Target, the ProQ/FinO domain-containing protein from Rhizobium sp. MHM7A: MRRSSLAWRRRMAKRLGQQDREAVLDFHKLLAKNHPQTFSDPASPVARLAPLKVGIHRDLCEKYPDVSKKTIRNFVNGYVYHPAYLRLTAVAQTNRIDLEGQVSGVVTEEQAQHSLALMEKHAAERKARQQSKSA

Starting nanobody, numbered sequentially along the chain: QVKLQESGGGLVQPGGSLRLSCASSVPISSLVVMGWYRQAPGKQRELVAGITSEGITGYADSVKGRFTISRDDAKNTVFLQMNSLTTEDTAVYYCNAVLLERGKLKRYWGQGTQVTVSS

Predicted starting complex, target first:
Amino acid sequence: MRRSSLAWRRRMAKRLGQQDREAVLDFHKLLAKNHPQTFSDPASPVARLAPLKVGIHRDLCEKYPDVSKKTIRNFVNGYVYHPAYLRLTAVAQTNRIDLEGQVSGVVTEEQAQHSLALMEKHAAERKARQQSKSA
Amino acid sequence: QVKLQESGGGLVQPGGSLRLSCASSVPISSLVVMGWYRQAPGKQRELVAGITSEGITGYADSVKGRFTISRDDAKNTVFLQMNSLTTEDTAVYYCNAVLLERGKLKRYWGQGTQVTVSS
């Protein structure tokens, strides 16, 4: 788990500049403060609590009009693409939660299959990097 | 080459309970997902319950509140506790596991165990 978190942080750093990373981190801390039933502190190693409501990006934009849409998008993408989140969504019929921590939908079978496919893609990329370094 | 062995099926009256077990030939801590599917005659196989290596669970709507999936890593076994059974729960129940093996997703099935709910 710790090794996967380090590899994730390195990929996130490649995608975002320092100011963008800081904005996402600040937003995550704000969400953990304001919505503790849905988001845990970003410093927590076990940070993802449950699958999120479909369309939660729109809810966040409405609730936080003073936060740039770019920051919200970057946060949601980084959050839902993280390996720990994919594992939460790997089982169909797992409950999704809204900003108040209330059940709002489920992970469908198609969505669970998509999460498994992404986990497979990530594992294949990790294996390729390891083989390249060993050569 | 994960082998899955189900047990605990049988005949039970409506309102009764059964506990299904699925023993794995490999440590279940190494599997991405384990779960239970069922297939009644003439129907497609459907998800009943699933559990991840971290203990996250999902349940079909028809069984929520009545069925509980759990795992015992020391015994390499996943369980399905089935309470308040009805005749609509009659089916062959299959254990399923998903493993990432050398970067490839592999899905394994047990041979199934019959559950019959009949008055």

All structures and outcomes here come from computed predictions, not from measured affinities.

## Round 1

The edit is p.Tyr59Thr, in the binder's CDR2, where tyrosine only grazes the target's Ala92 and Gln93. Binding with p.Tyr59Thr is predicted to improve on the starting design, and the edit is kept. Threonine makes just a faint contact with Gln93, so the contacts do not explain the gain. A small side chain may simply be easier to accommodate at this edge.

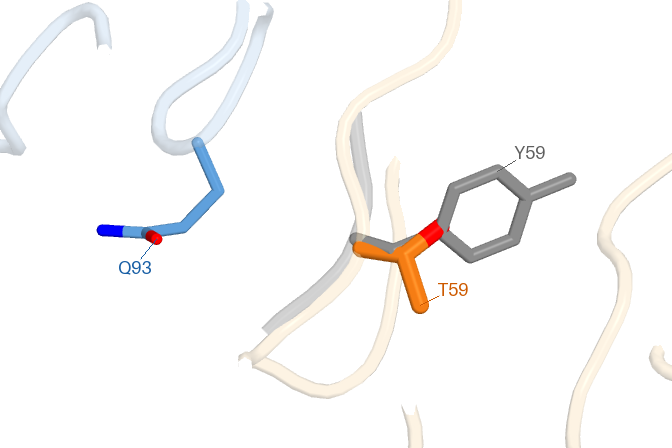
The p.Tyr59Thr site beside target Gln93, with the old side chain gray, the new one orange and target residues blue. Each close-up shows one of several predicted models, with close polar atoms joined by dashes; the text goes by what most predictions agree on, which may be fewer bonds.

## Round 2

Two CDR3 edits come together, p.Gly103Ala + p.Leu105Val. Gly103 brushes Glu120, Ala123 and Ala124 on a target helix. Leu105 packs against Leu116 and Glu120 of that helix and makes a backbone hydrogen bond to Glu120.

Predicted binding improves over the best design so far, and both edits carry forward. Ala103 now rests against Ala123 and Ala124, while Val105 retains the leucine's contacts. Elsewhere in the binder, Val98 gains packing with target Leu116, Leu100 loses target Ala123, and Arg102 loses its backbone hydrogen bond to target Lys127. The added methyl and the shorter branched side chain may seat the loop more snugly, but neither edit can be credited alone.

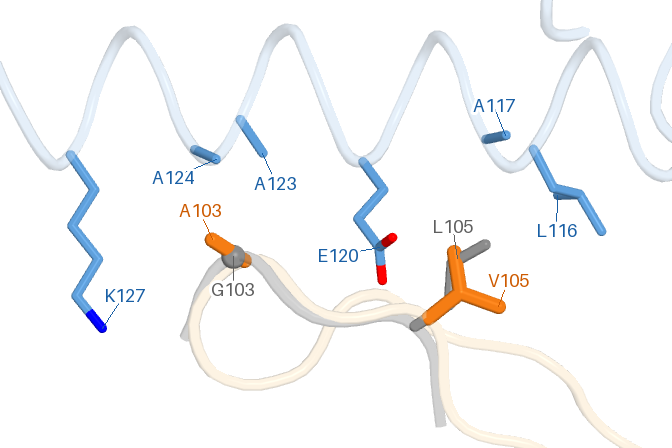
The p.Gly103Ala + p.Leu105Val sites with target Leu116, Glu120, Ala123 and Ala124.

## Round 3

In CDR2, p.Ile56Tyr replaces an isoleucine that lies against target Leu88. The model suggests that p.Ile56Tyr probably impairs binding, so isoleucine stays. Tyrosine still meets Leu88, but the neighboring binder Thr57 loses its backbone hydrogen bond to Thr94 on a target strand. The larger ring may push this stretch of backbone out of position.

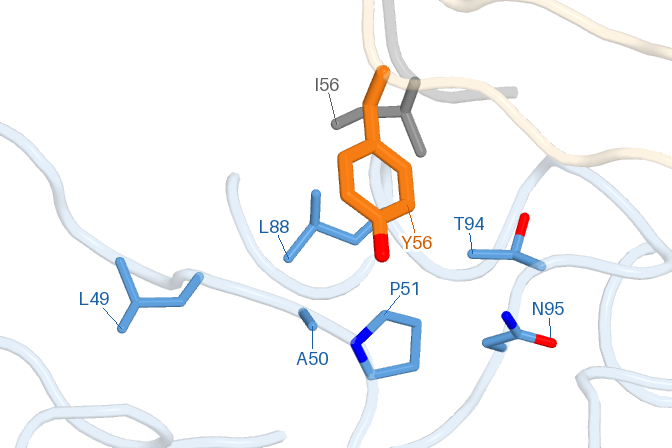
The p.Ile56Tyr site with nearby target residues, including Leu88, Thr94 and Asn95.

## Round 4

The edit p.Arg102Asp reverses a charge in CDR3, where arginine now only skims target Lys127. Binding with p.Arg102Asp is predicted to hold about level, and the edit is not adopted. Aspartate forms a salt bridge with Lys127. The pair is probably exposed to water, where a charge interaction often gains little more than it costs in lost hydration.

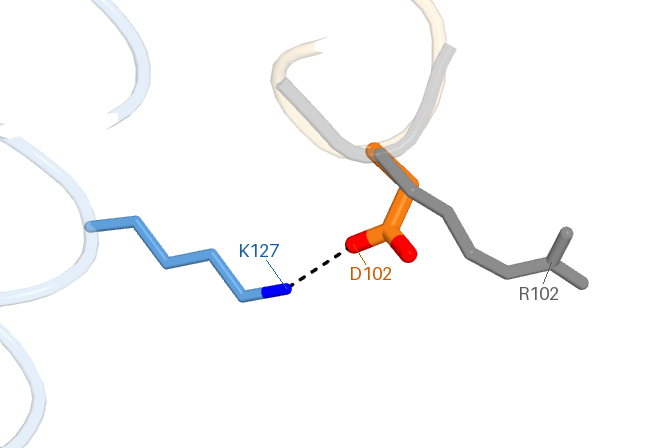
The p.Arg102Asp site beside target Lys127.

## Round 5

Binder Leu100, in CDR3, sits against target Met119 and Glu120, and p.Leu100Phe makes it aromatic. Computed binding deteriorates sharply versus the best design so far, and leucine is retained. Phenylalanine touches the same residues, yet the hydrogen bond from binder Thr57 to target Thr94 disappears. A ring too bulky for this spot may shift the whole nanobody enough to disturb CDR2.

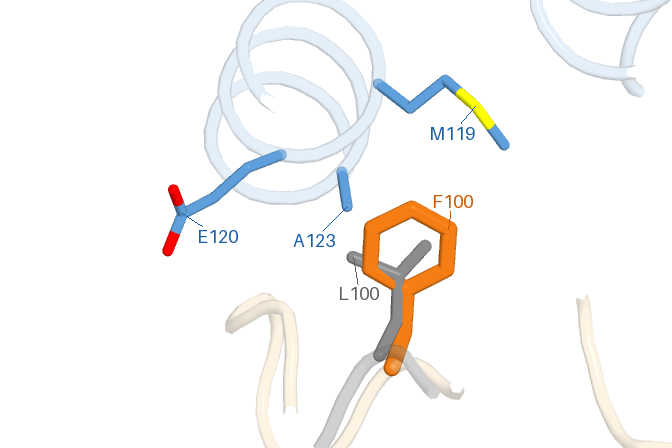
The p.Leu100Phe site with target Met119, Glu120 and Ala123.

## Round 6

The edit p.Ala103His enlarges the CDR3 residue that rests on target Ala123 and Ala124. By prediction, p.Ala103His probably weakens binding, and it is dropped. Histidine keeps both contacts and reaches target Lys127, but binder Thr57 loses its bond to target Thr94, and binder Leu100 loses target Met119. A polar ring seems a poor match for this small nonpolar patch.

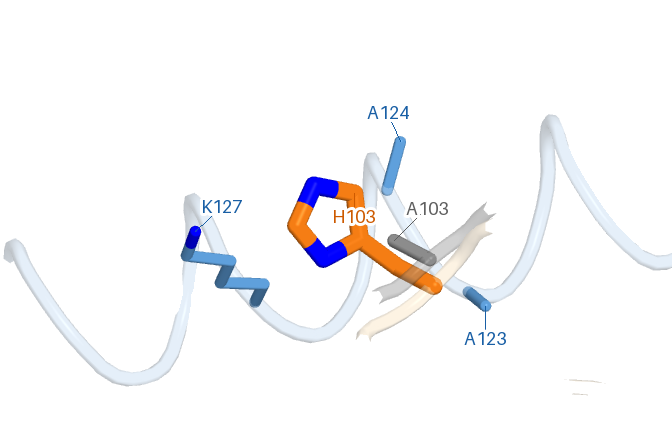
The p.Ala103His site with target Ala123, Ala124 and Lys127.

## Round 7

Next is p.Val105His. This CDR3 valine packs against target Leu116 and Glu120, with a backbone hydrogen bond to the latter. Binding with p.Val105His is predicted to worsen greatly, so valine stays. The variant has no reliably modelled placement, leaving no contacts to read. Histidine plausibly lacks the aliphatic surface that suits Leu116.

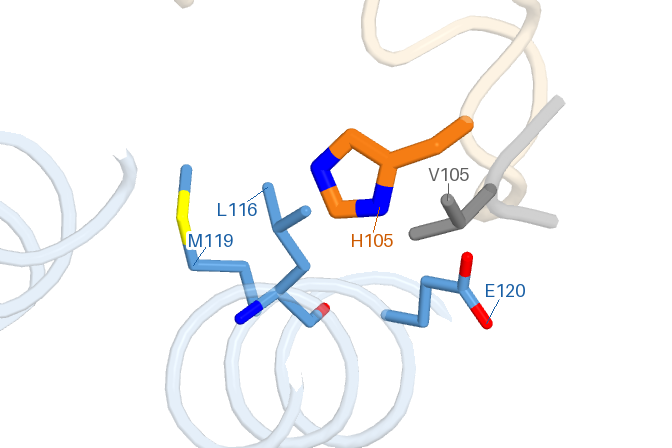
The p.Val105His site with target Leu116, Met119 and Glu120.

## Round 8

The edit p.Arg102Gln removes the charge from the binder arginine that skims target Lys127. Predicted binding holds steady versus the best design so far, which remains unchanged. Glutamine makes the same marginal contact. With positive, negative and neutral side chains faring alike, this one appears to contribute little.

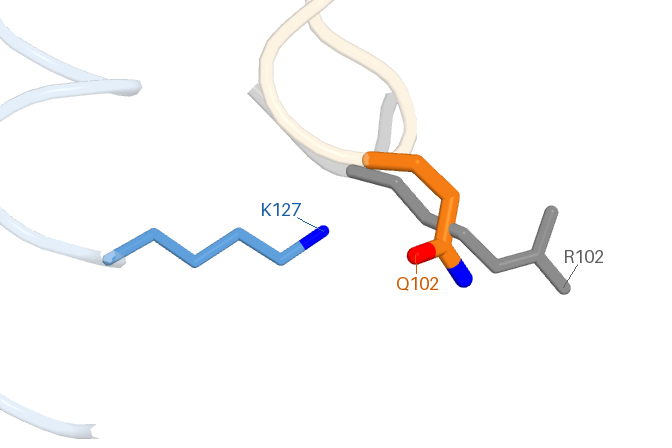
The p.Arg102Gln site beside target Lys127.

## Round 9

With p.Ala103Leu, a longer aliphatic side chain replaces the binder alanine lying on target Ala123 and Ala124. In the model, p.Ala103Leu probably makes no difference to binding, and alanine is kept. Leucine contacts Ala123 and Lys127 but gives up Ala124, and binder Leu100 loses target Met119. Gains and losses may cancel. Since histidine also cost the Met119 contact, that loss alone is unlikely to explain its poorer result.

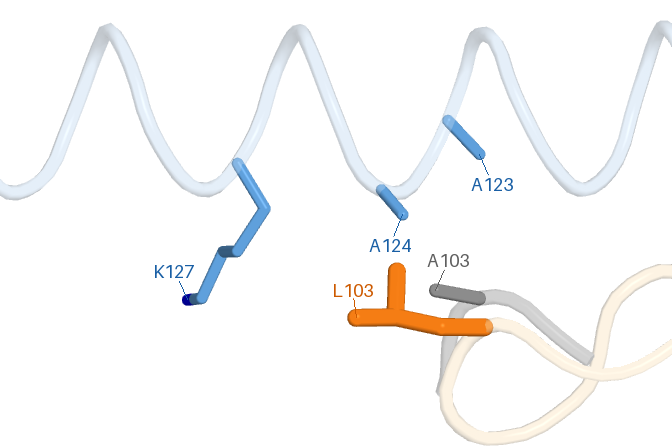
The p.Ala103Leu site with target Ala123, Ala124 and Lys127.

## Round 10

This round combines p.Thr59Asn + p.Val105His. Binder Thr59 lightly touches target Ala92 and Gln93, while binder Val105 holds target Leu116 and Glu120. Binding with the pair is predicted to worsen greatly, and neither edit is kept. No dependable complex emerges. Histidine alone did the same in round 7, so it could account for the result, and the effect of Asn59 remains unknown.

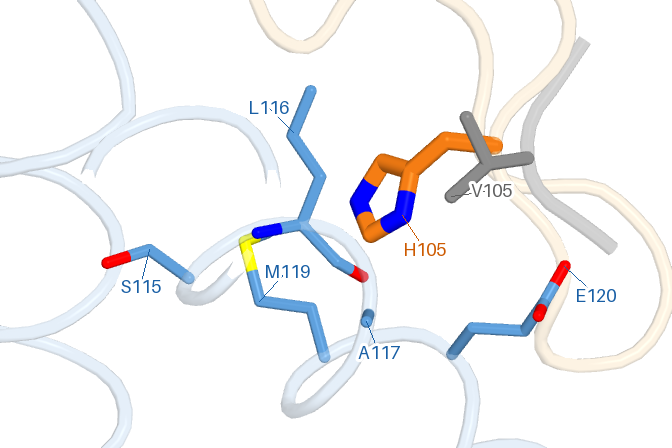
The p.Val105His site, laid onto the earlier design's pose, with target Leu116, Met119 and Glu120 among the residues drawn.

## Round 11

The edit p.Leu100Gln puts an amide in place of the binder leucine that meets target Met119 and Glu120. Modelled binding falls far below that of the best design so far, and the edit is discarded. The binder's position becomes too uncertain to assign contacts. Glutamine is near leucine in size but polar, while phenylalanine was nonpolar but larger, so the site seems to need both modest size and hydrophobicity.

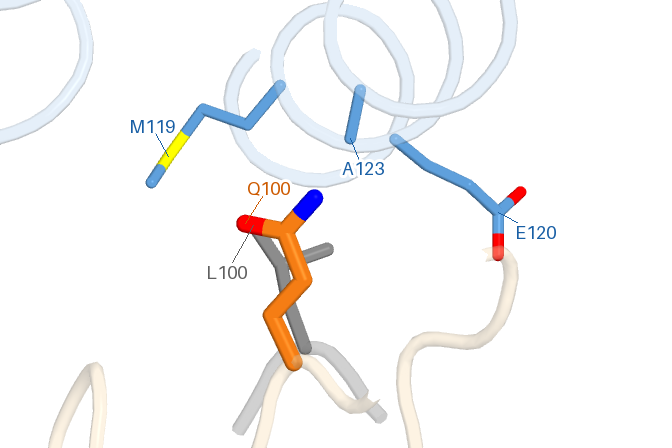
The p.Leu100Gln site, laid onto the earlier design's pose, with target Met119, Glu120 and Ala123.

## Round 12

The edit p.Ala103Val adds branching to the binder residue facing target Ala123 and Ala124. The prediction is that p.Ala103Val probably leaves binding much as it is, so alanine remains. Valine covers both alanines and target Lys127. Binder Leu100 trades target Met119 for Ala123, and binder Glu54 gains a salt bridge with target Arg2. Extra aliphatic bulk at 103 appears tolerated but unrewarded.

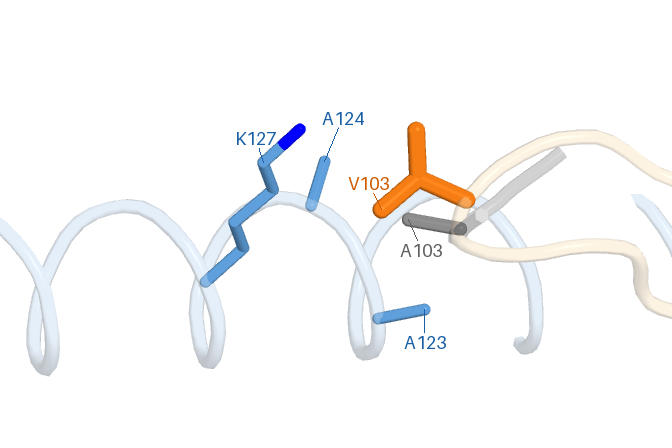
The p.Ala103Val site with target Ala123, Ala124 and Lys127.

## Round 13

The edits are p.Glu54Asp + p.Arg107Phe. In CDR2, Glu54 packs against target Arg87 and forms a salt bridge with it. In CDR3, Arg107 just grazes target Leu116. Binding with this pair is predicted to worsen greatly, and both are set aside. The model finds no trustworthy arrangement of the complex. Aspartate may be too short to reach Arg87, or phenylalanine may disturb CDR3, but the two effects cannot be separated.

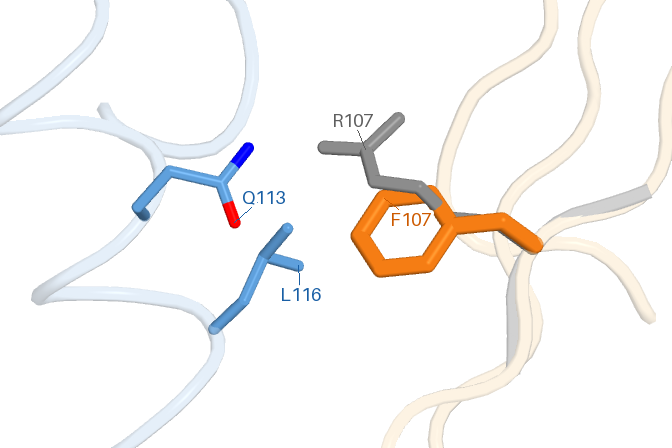
The p.Arg107Phe site, laid onto the earlier design's pose, with target Gln113 and Leu116.

## Round 14

In CDR2, p.Ile51Lys changes a residue in slight contact with target Val91. Computed binding stays about even with the best design so far, and isoleucine is retained. Lysine makes no consistent contact with the target. Binder Ile56 gains target Thr94, binder Thr52 loses target Val91, and binder Leu100 exchanges target Glu120 for Ala123. Position 51 seems peripheral, and these shifts may offset one another.

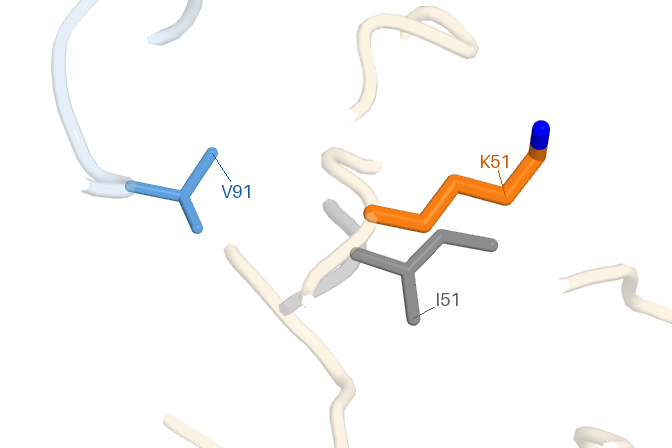
The p.Ile51Lys site near target Val91.

## Round 15

The edit p.Thr52Asn alters a CDR2 threonine that packs against Val91 in a target loop. The model indicates that p.Thr52Asn probably improves binding, and it is kept. Asparagine preserves the Val91 contact and adds a hydrogen bond to the backbone of target Arg87. Binder framework residue Leu47 gains target Glu109, while binder Val33 loses Val91. The amide likely reaches a backbone partner that threonine's shorter hydroxyl could not.

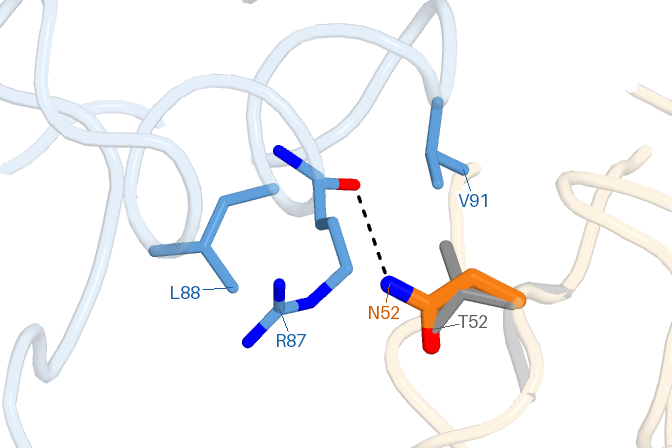
The p.Thr52Asn site with target Arg87, Leu88 and Val91.

## What the predictions favor

The best design overall carries p.Thr52Asn + p.Tyr59Thr + p.Gly103Ala + p.Leu105Val. Its interface is modelled with confidence, and its predicted binding is far better than that of the start.

Final sequence: QVKLQESGGGLVQPGGSLRLSCASSVPISSLVVMGWYRQAPGKQRELVAGINSEGITGTADSVKGRFTISRDDAKNTVFLQMNSLTTEDTAVYYCNAVLLERAKVKRYWGQGTQVTVSS

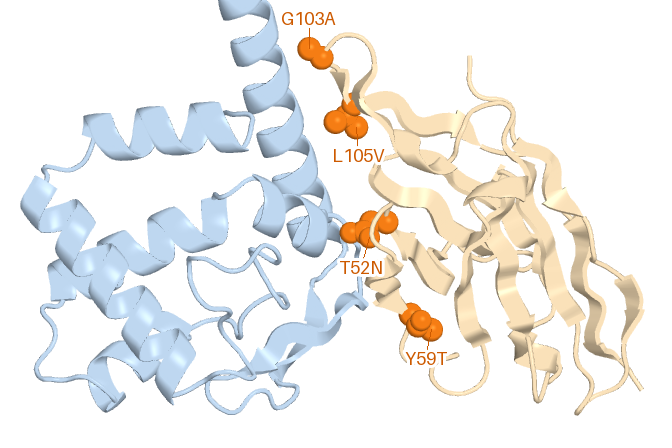
The whole final complex, with the target pale blue, the binder pale orange and the side chains that differ from the start as orange spheres.

Along the target helix from Leu116 to Ala124, the predictions favor compact aliphatic side chains. Binder Val98 and Val105 cover Leu116, with the backbone at 105 bonding to Glu120. Binder Leu100 lies across Met119, Glu120 and Ala123, and binder Val32 also meets Met119. Facing Ala123 and Ala124, alanine suffices at binder position 103, though valine and leucine are tolerated.

From target Arg87 to Thr94, the favored interface mixes packing with well-placed polar groups. Binder Asn52 bonds to the Arg87 backbone, Glu54 pairs with the Arg87 charge, and Thr57 makes a backbone hydrogen bond to Thr94. Binder Ile56, Val33 and Leu47 supply nonpolar contact with target Leu88, Ala90 and Ala92, respectively. At binder position 59, threonine is preferred to tyrosine.

The predictions argue against tyrosine at binder position 56, phenylalanine or glutamine at 100, and histidine at 103 or 105. Several of these substitutions keep their local contacts but lose the bond to target Thr94, which appears worth protecting. A salt bridge from binder position 102 to target Lys127 brings no predicted benefit.